A minibinder against a putative Pediococcus acetyltransferase

The surface this binder covers is a patch of beta strands and neighboring loops on a putative acetyltransferase from Pediococcus. It mixes exposed nonpolar side chains with charged groups and accessible backbone. The binder is a helical protein of 72 residues.

Target sequence: MKSTKNITILPATASDNSELAEIYLQSRIATFSWVKNPQSTDFIRDSKDEFILKAILDNRIVGFLSFYSQENFIHLLFIDPAYIHFGIGSQLLSAIRQLATAPVTLNCVRQNHDALAFYKTKGFKIVGKSLWKSPAYYTLMDTKKEDYPLLG

Starting binder: SKYLEEALEVLKVADKIEAEVKENGKISPKTIAEFRKLDEKFKGSDNPVFKYVDDIEEAKEAIKKQEALEAQ

Co-folded model of the target and the binder:
Amino acid sequence: MKSTKNITILPATASDNSELAEIYLQSRIATFSWVKNPQSTDFIRDSKDEFILKAILDNRIVGFLSFYSQENFIHLLFIDPAYIHFGIGSQLLSAIRQLATAPVTLNCVRQNHDALAFYKTKGFKIVGKSLWKSPAYYTLMDTKKEDYPLLG
Amino acid sequence: SKYLEEALEVLKVADKIEAEVKENGKISPKTIAEFRKLDEKFKGSDNPVFKYVDDIEEAKEAIKKQEALEAQ
């Protein structure tokens, strides 16, 4: 792994919403072909009442993770497409593991092969799936318990 | 963990159901029996995977629909 730039992970606040919504919109337009007609208002709807971590690089938000903390469930993980090779996803995942009280779970659309490969590399395992829902998804569970300080 | 192993038991039967419907248009009696044993086994479970995966509910609905059609 090449030397990484300084990525800072922080909790997001309401003042970040405009910038986060733009990342969410542009990422879904650019790489999420199964999403029809993404809207600038989708971020607020989809992240409502969730805990959000932002990733900052070059004084900009370059990615975020939205989390149901009561359920230890990752709802959203989005990286600015221009920054996908900087290890931002790994750092967001590492940060949420520091805060989680149980191994995290998530749903990942089956068409999102890059995300599935990322999670499998990080120690997640497929533990469930939709059968006939559209878009079809897998449910993944993190098996790397040693990376969770609050679990012991 | 126990939760991981339980989820994998259900996934194995969900895979069978999906494959049988795709290949034959219906679920075999053997697979229905397997599913019903797991559904009873995990009734009221606190396994967090079962909160976010739909395969149990979708399987129940498919079996109910198939049995209703077969009873006509």

The binder's first helix lies along target I126 to K129 and reaches W132. Its third helix meets target E71, F73 and V127, and its fourth runs beside the target loop that holds L131, W132 and K133.

All structures and outcomes here are computed predictions, not laboratory measurements. Each design makes one edit to the binder and is compared with the reference, the best design so far, which at first is the starting sequence.

Problem 1. The edit is E58K. Binder E58, in the fourth helix, rests against target L131, W132 and K133 and hydrogen bonds to their backbone. Is E58K predicted to compromise binding relative to the reference?

Solution. Yes, severely, and the variant cannot be placed on the target with confidence. A carboxylate can accept hydrogen bonds from a run of backbone NH groups, whereas lysine can only donate. Losing that anchor while bringing positive charge near target K133 probably explains the drop.

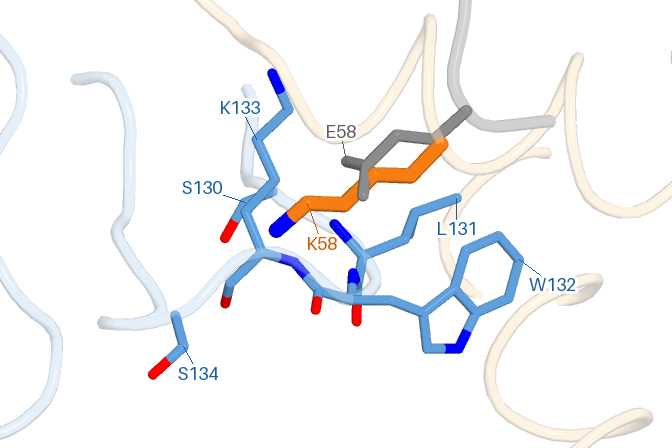
E58K laid onto the earlier design's pose beside target S130 to S134, with the old side chain gray, the new one orange and the target's residues blue. These views use one predicted model apiece and draw its polar contacts as dashes; the text follows the consensus of the predictions, so the two can differ.

Problem 2. E58M puts an uncharged, flexible side chain in place of the glutamate that grips the target's L131 to K133 loop. What is the expected affinity change?

Solution. A large predicted decrease, with no dependable binding arrangement. Methionine has similar reach and brings no positive charge, so repulsion alone is unlikely to explain E58K. The missing hydrogen bonds are the more plausible common cause.

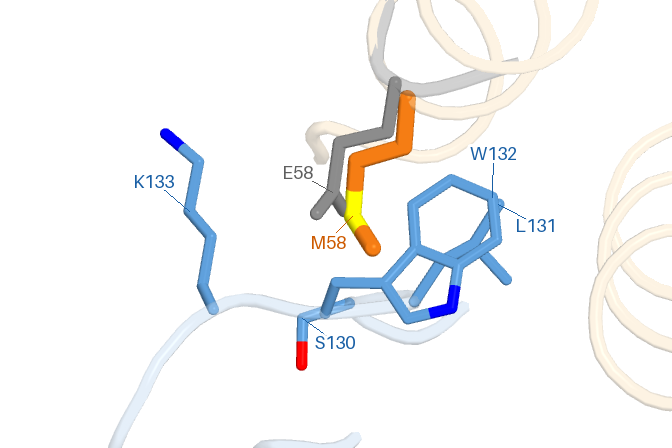
E58M laid onto the earlier design's pose, with target S130, L131, W132 and K133.

Problem 3. Binder V49, in the third helix, touches target V127. Is it correct to say that V49A outperforms the reference in predicted binding?

Solution. Incorrect; performance is on par, and the edit is not kept. A49 still touches V127. Elsewhere, binder L8 loses V127, while binder L4 meets target K125 and binder D55 hydrogen bonds to the backbone of target K129. These shifts may offset one another, and valine's extra bulk seems dispensable.

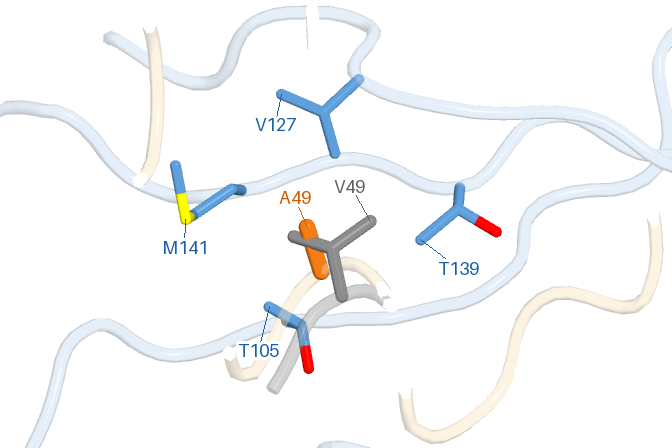
V49A with target T105, V127, T139 and M141.

Problem 4. Binder L11, in the first helix, lies across target I126, V127, G128 and K129. Is L11T worth synthesizing if the goal is tighter binding?

Solution. No, it is predicted to bind far worse, and its position on the target becomes uncertain. Threonine is shorter, partly polar and branched close to the backbone. It probably cannot cover the strand as leucine does, especially over G128, which has no side chain to meet it halfway.

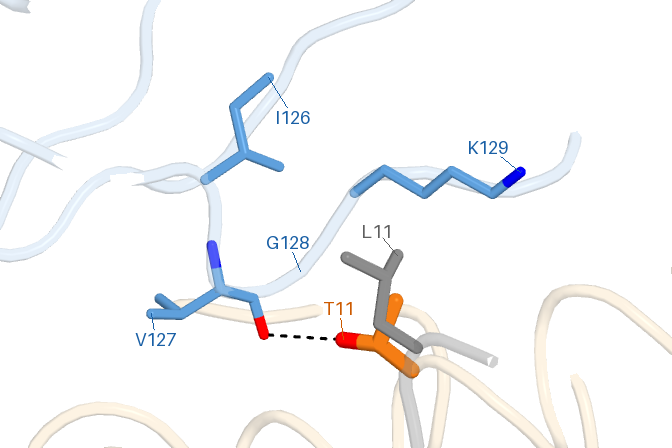
L11T with target I126, V127, G128 and K129.

Problem 5. Binder A59, in the fourth helix, only grazes target L131. Claim: A59R and the reference are predicted to bind about equally. True or false?

Solution. False; the variant is predicted to bind far worse, and no reliable complex emerges. Alanine's faint contact does not explain this. Arginine may crowd the loop or be repelled by nearby target lysines, so little contact need not mean spare room.

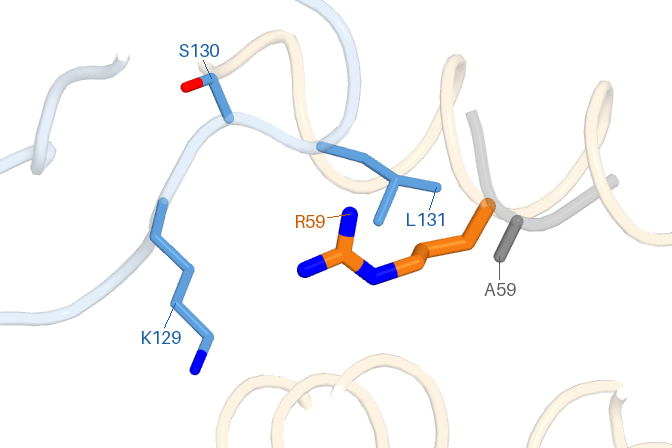
A59R with target K129, S130 and L131.

Problem 6. E58L gives the binder a leucine where glutamate contacts target L131, W132 and K133 and bonds to their backbone. After this edit, how well is the binder expected to bind?

Solution. Probably much less well than before, and the prediction settles on no trustworthy placement. Leucine might seem a good partner for L131 and W132, but like methionine it offers the backbone no strong hydrogen bond acceptor. Nonpolar contact appears to be a poor substitute.

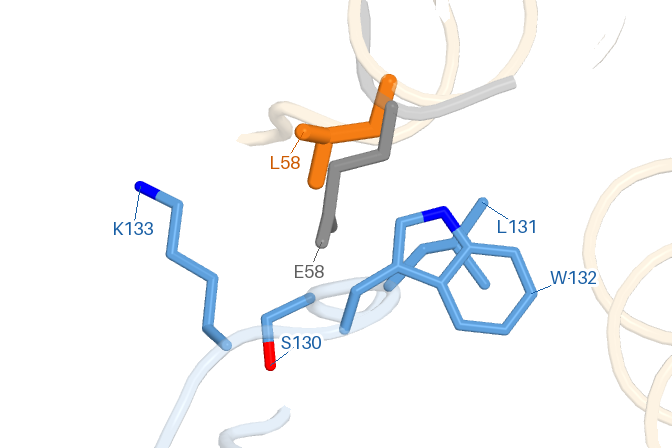
E58L with target S130, L131, W132 and K133.

Problem 7. Binder L8, in the first helix, leans on target V127. Does L8F compromise predicted binding relative to the reference?

Solution. Yes, it does. F8 still touches V127 and gains no new partner, so the contacts give no clear cause. A rigid, flat ring may fit this small nonpolar bump less comfortably than leucine.

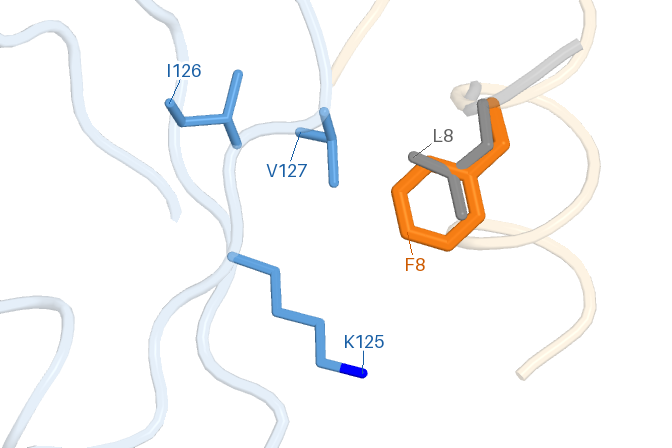
L8F with target K125, I126 and V127.

Problem 8. L11M changes the binder leucine that spans target I126 to K129. What is the expected affinity change?

Solution. A predicted decrease, though milder than with threonine. M11 keeps I126, V127 and G128 but loses K129. Its length and nonpolar character probably preserve much of the fit, while its unbranched chain covers the strand less fully.

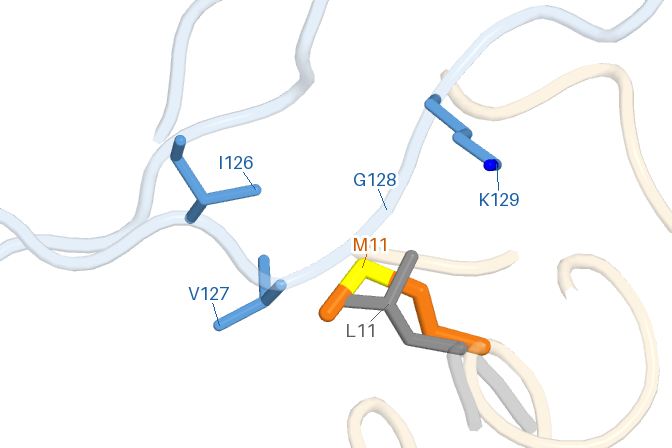
L11M with target I126, V127, G128 and K129.

Problem 9. Binder A7, in the first helix, sits against target V127. Is it correct to say that A7D outperforms the reference in predicted binding?

Solution. Incorrect; it underperforms by a wide margin, leaving the modelled complex in doubt. Aspartate probably pushes a larger, charged group against valine, where it would shed water without finding a polar partner.

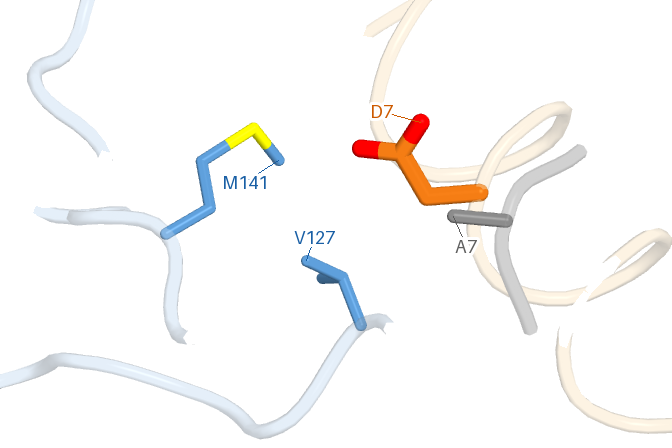
A7D with target V127 and M141.

Problem 10. L11I replaces the binder leucine covering target I126 to K129 with its isomer. Is this variant worth synthesizing for tighter binding?

Solution. No, its predicted binding is far worse. I11 touches only V127 and G128, and binder L8 also loses V127. Size and greasiness are nearly unchanged, which points to shape. Like threonine, isoleucine branches next to the backbone, whereas leucine carries its fork farther out, where it can spread over the strand.

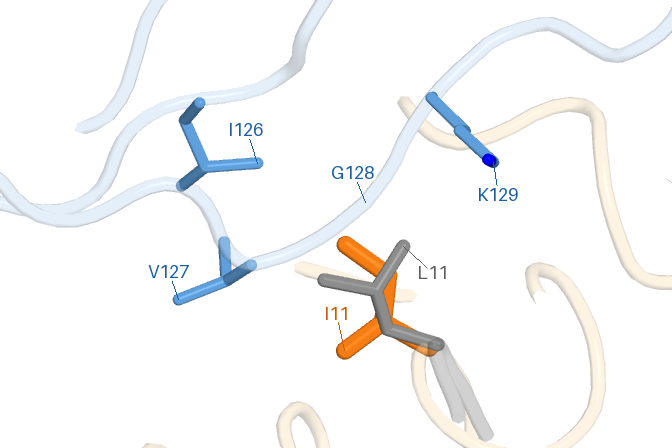
L11I with target I126, V127, G128 and K129.

Problem 11. Binder V21, in the first helix, joins binder I17 and A62 in contacting target W132. Claim: V21L and the reference are predicted to bind about equally. True or false?

Solution. False; the variant is predicted to bind worse. L21 still meets W132, so no lost contact accounts for it. The longer side chain may crowd a tryptophan that already has close neighbors. None of the edits so far is carried forward.

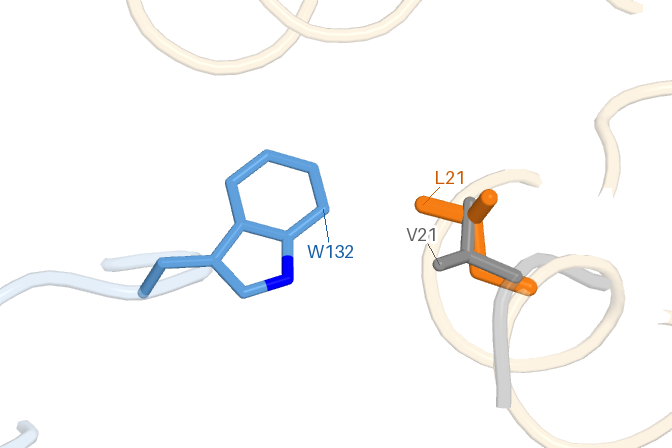
V21L with target W132.

Problem 12. Binder Y52, in the third helix, lies against target E71 and F73, and its backbone hydrogen bonds to target N107. After Y52H, how well is the binder expected to bind?

Solution. Probably better than before, and this design becomes the reference. H52 retains those contacts and adds a hydrogen bond to E71. The smaller ring seems to place an NH within reach of the carboxylate while still offering an aromatic surface to F73.

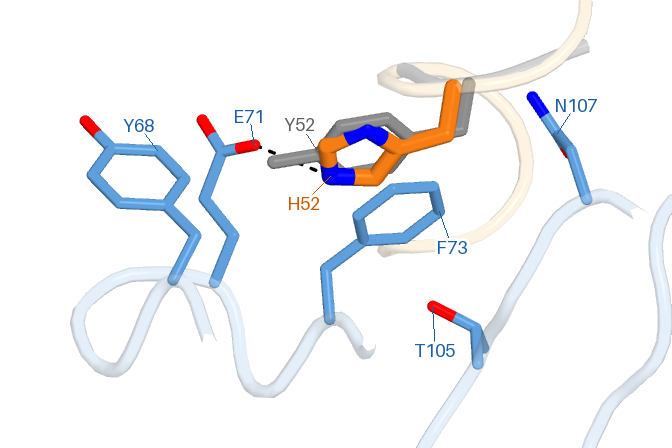
Y52H with target Y68, E71, F73, T105 and N107.

Problem 13. Binder V53, in the loop between the third and fourth helices, touches target G128, K129 and T139. Is V53A predicted to compromise binding relative to the reference, which now carries H52?

Solution. No, it is a predicted improvement, and the design with both edits becomes the reference. A53 keeps G128 and T139 but gives up K129. Binder D55 now hydrogen bonds to the K129 backbone, including a backbone-to-backbone bond, and the backbone of binder H52 bonds to target Y137. Trimming the valine probably lets this stretch settle closer to the target.

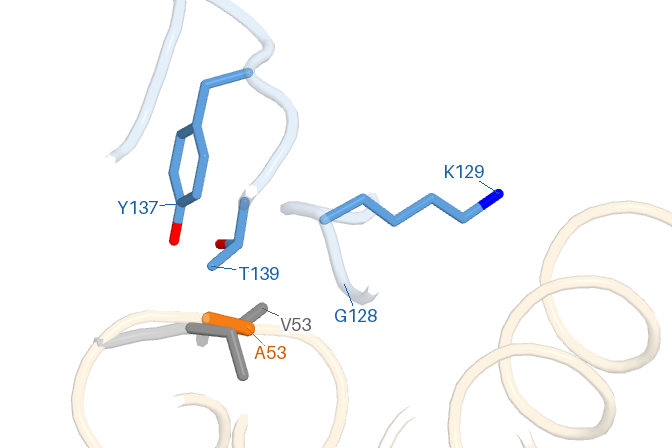
V53A with target G128, K129, Y137 and T139.

Problem 14. A7G removes the methyl group with which binder A7 touches target V127. What is the expected affinity change?

Solution. None to speak of in the prediction, so the reference stands. G7 scarcely reaches V127, but binder Y3 now contacts target M141, and binder L4 contacts target K125 and V127. These gains may make up for the loss. Taken with A7D, this suggests that avoiding charge or bulk here matters more than the methyl itself.

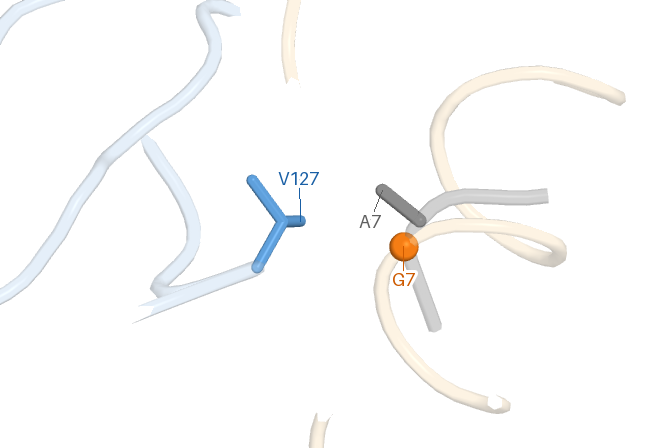
A7G with target V127.

Problem 15. L11N puts an amide in place of the binder leucine lying along target I126 to K129. Is it correct to say that this variant outperforms the reference in predicted binding?

Solution. Incorrect; it falls far short. N11 holds only V127, and a new contact between binder L4 and target T143 does not compensate. Asparagine branches where leucine does but is polar, so this site appears to need both leucine's shape and its nonpolar surface.

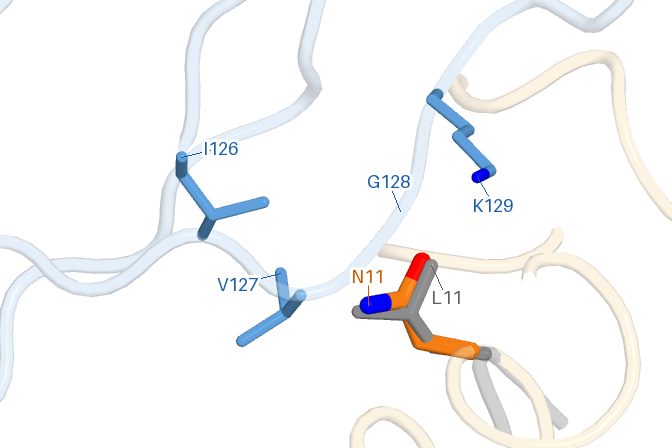
L11N with target I126, V127, G128 and K129.

Problem 16. E58Q neutralizes the binder glutamate that hydrogen bonds to the backbone of target L131, W132 and K133. Is it worth synthesizing for tighter binding?

Solution. No, it is predicted to bind worse, though the loss is smaller than those seen with lysine, methionine or leucine. Q58 still touches L131 and W132 and bonds to their backbone, but loses K133. Its amide oxygen probably does part of the job, while the full grip needs a charged carboxylate.

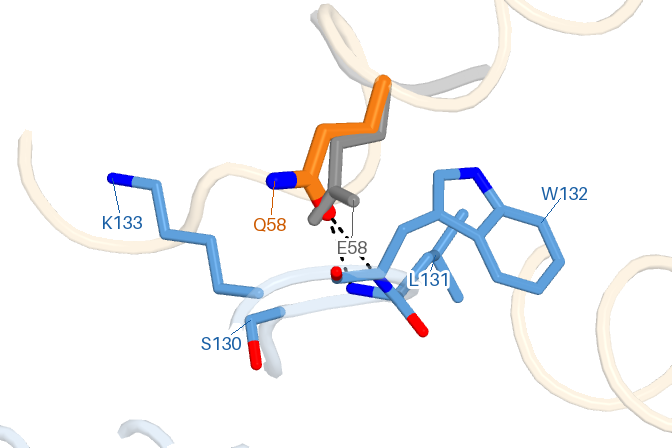
E58Q with target S130, L131, W132 and K133.

The best design overall is Y52H+V53A. It has a confidently modelled interface and is predicted to bind far better than the starting design.

Final binder: SKYLEEALEVLKVADKIEAEVKENGKISPKTIAEFRKLDEKFKGSDNPVFKHADDIEEAKEAIKKQEALEAQ

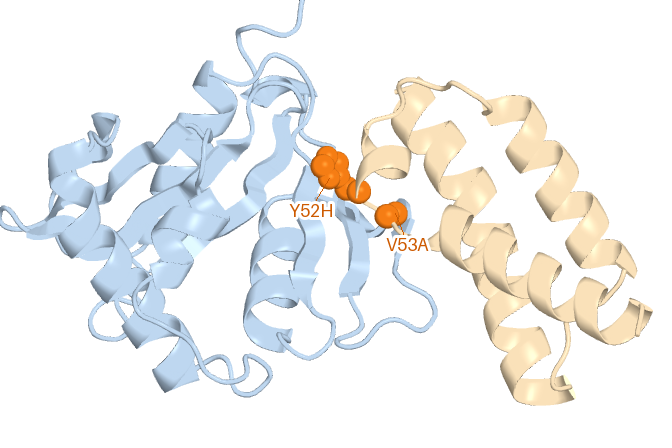
The whole final complex, with the target pale blue, the binder pale orange and the side chains that differ from the start shown as orange spheres.

The predictions favor a binder with two anchors: leucine at position 11, spread over target I126 to K129, and glutamate at 58, bonded to the backbone of target L131 to K133. Methionine and glutamine, respectively, are the least damaging replacements tried, and both still lose ground. Between the anchors, the predictions favor histidine at binder position 52 to pair with target E71, and alanine at 53, which appears to let neighboring residues hydrogen bond to target K129 and Y137.

Around target V127, they favor a small, uncharged residue at binder position 7 and leucine over phenylalanine at 8, with valine or alanine acceptable at 49. Valine at 21 suits target W132 better than leucine. The final model also has salt bridges from binder D15 and E18 to target K129, from binder E18 to target R110 and from binder D54 to target K133, though no edit tests them. The predictions argue against polar or beta-branched residues at binder position 11, nonpolar or positive ones at 58, aspartate at 7 and arginine at 59.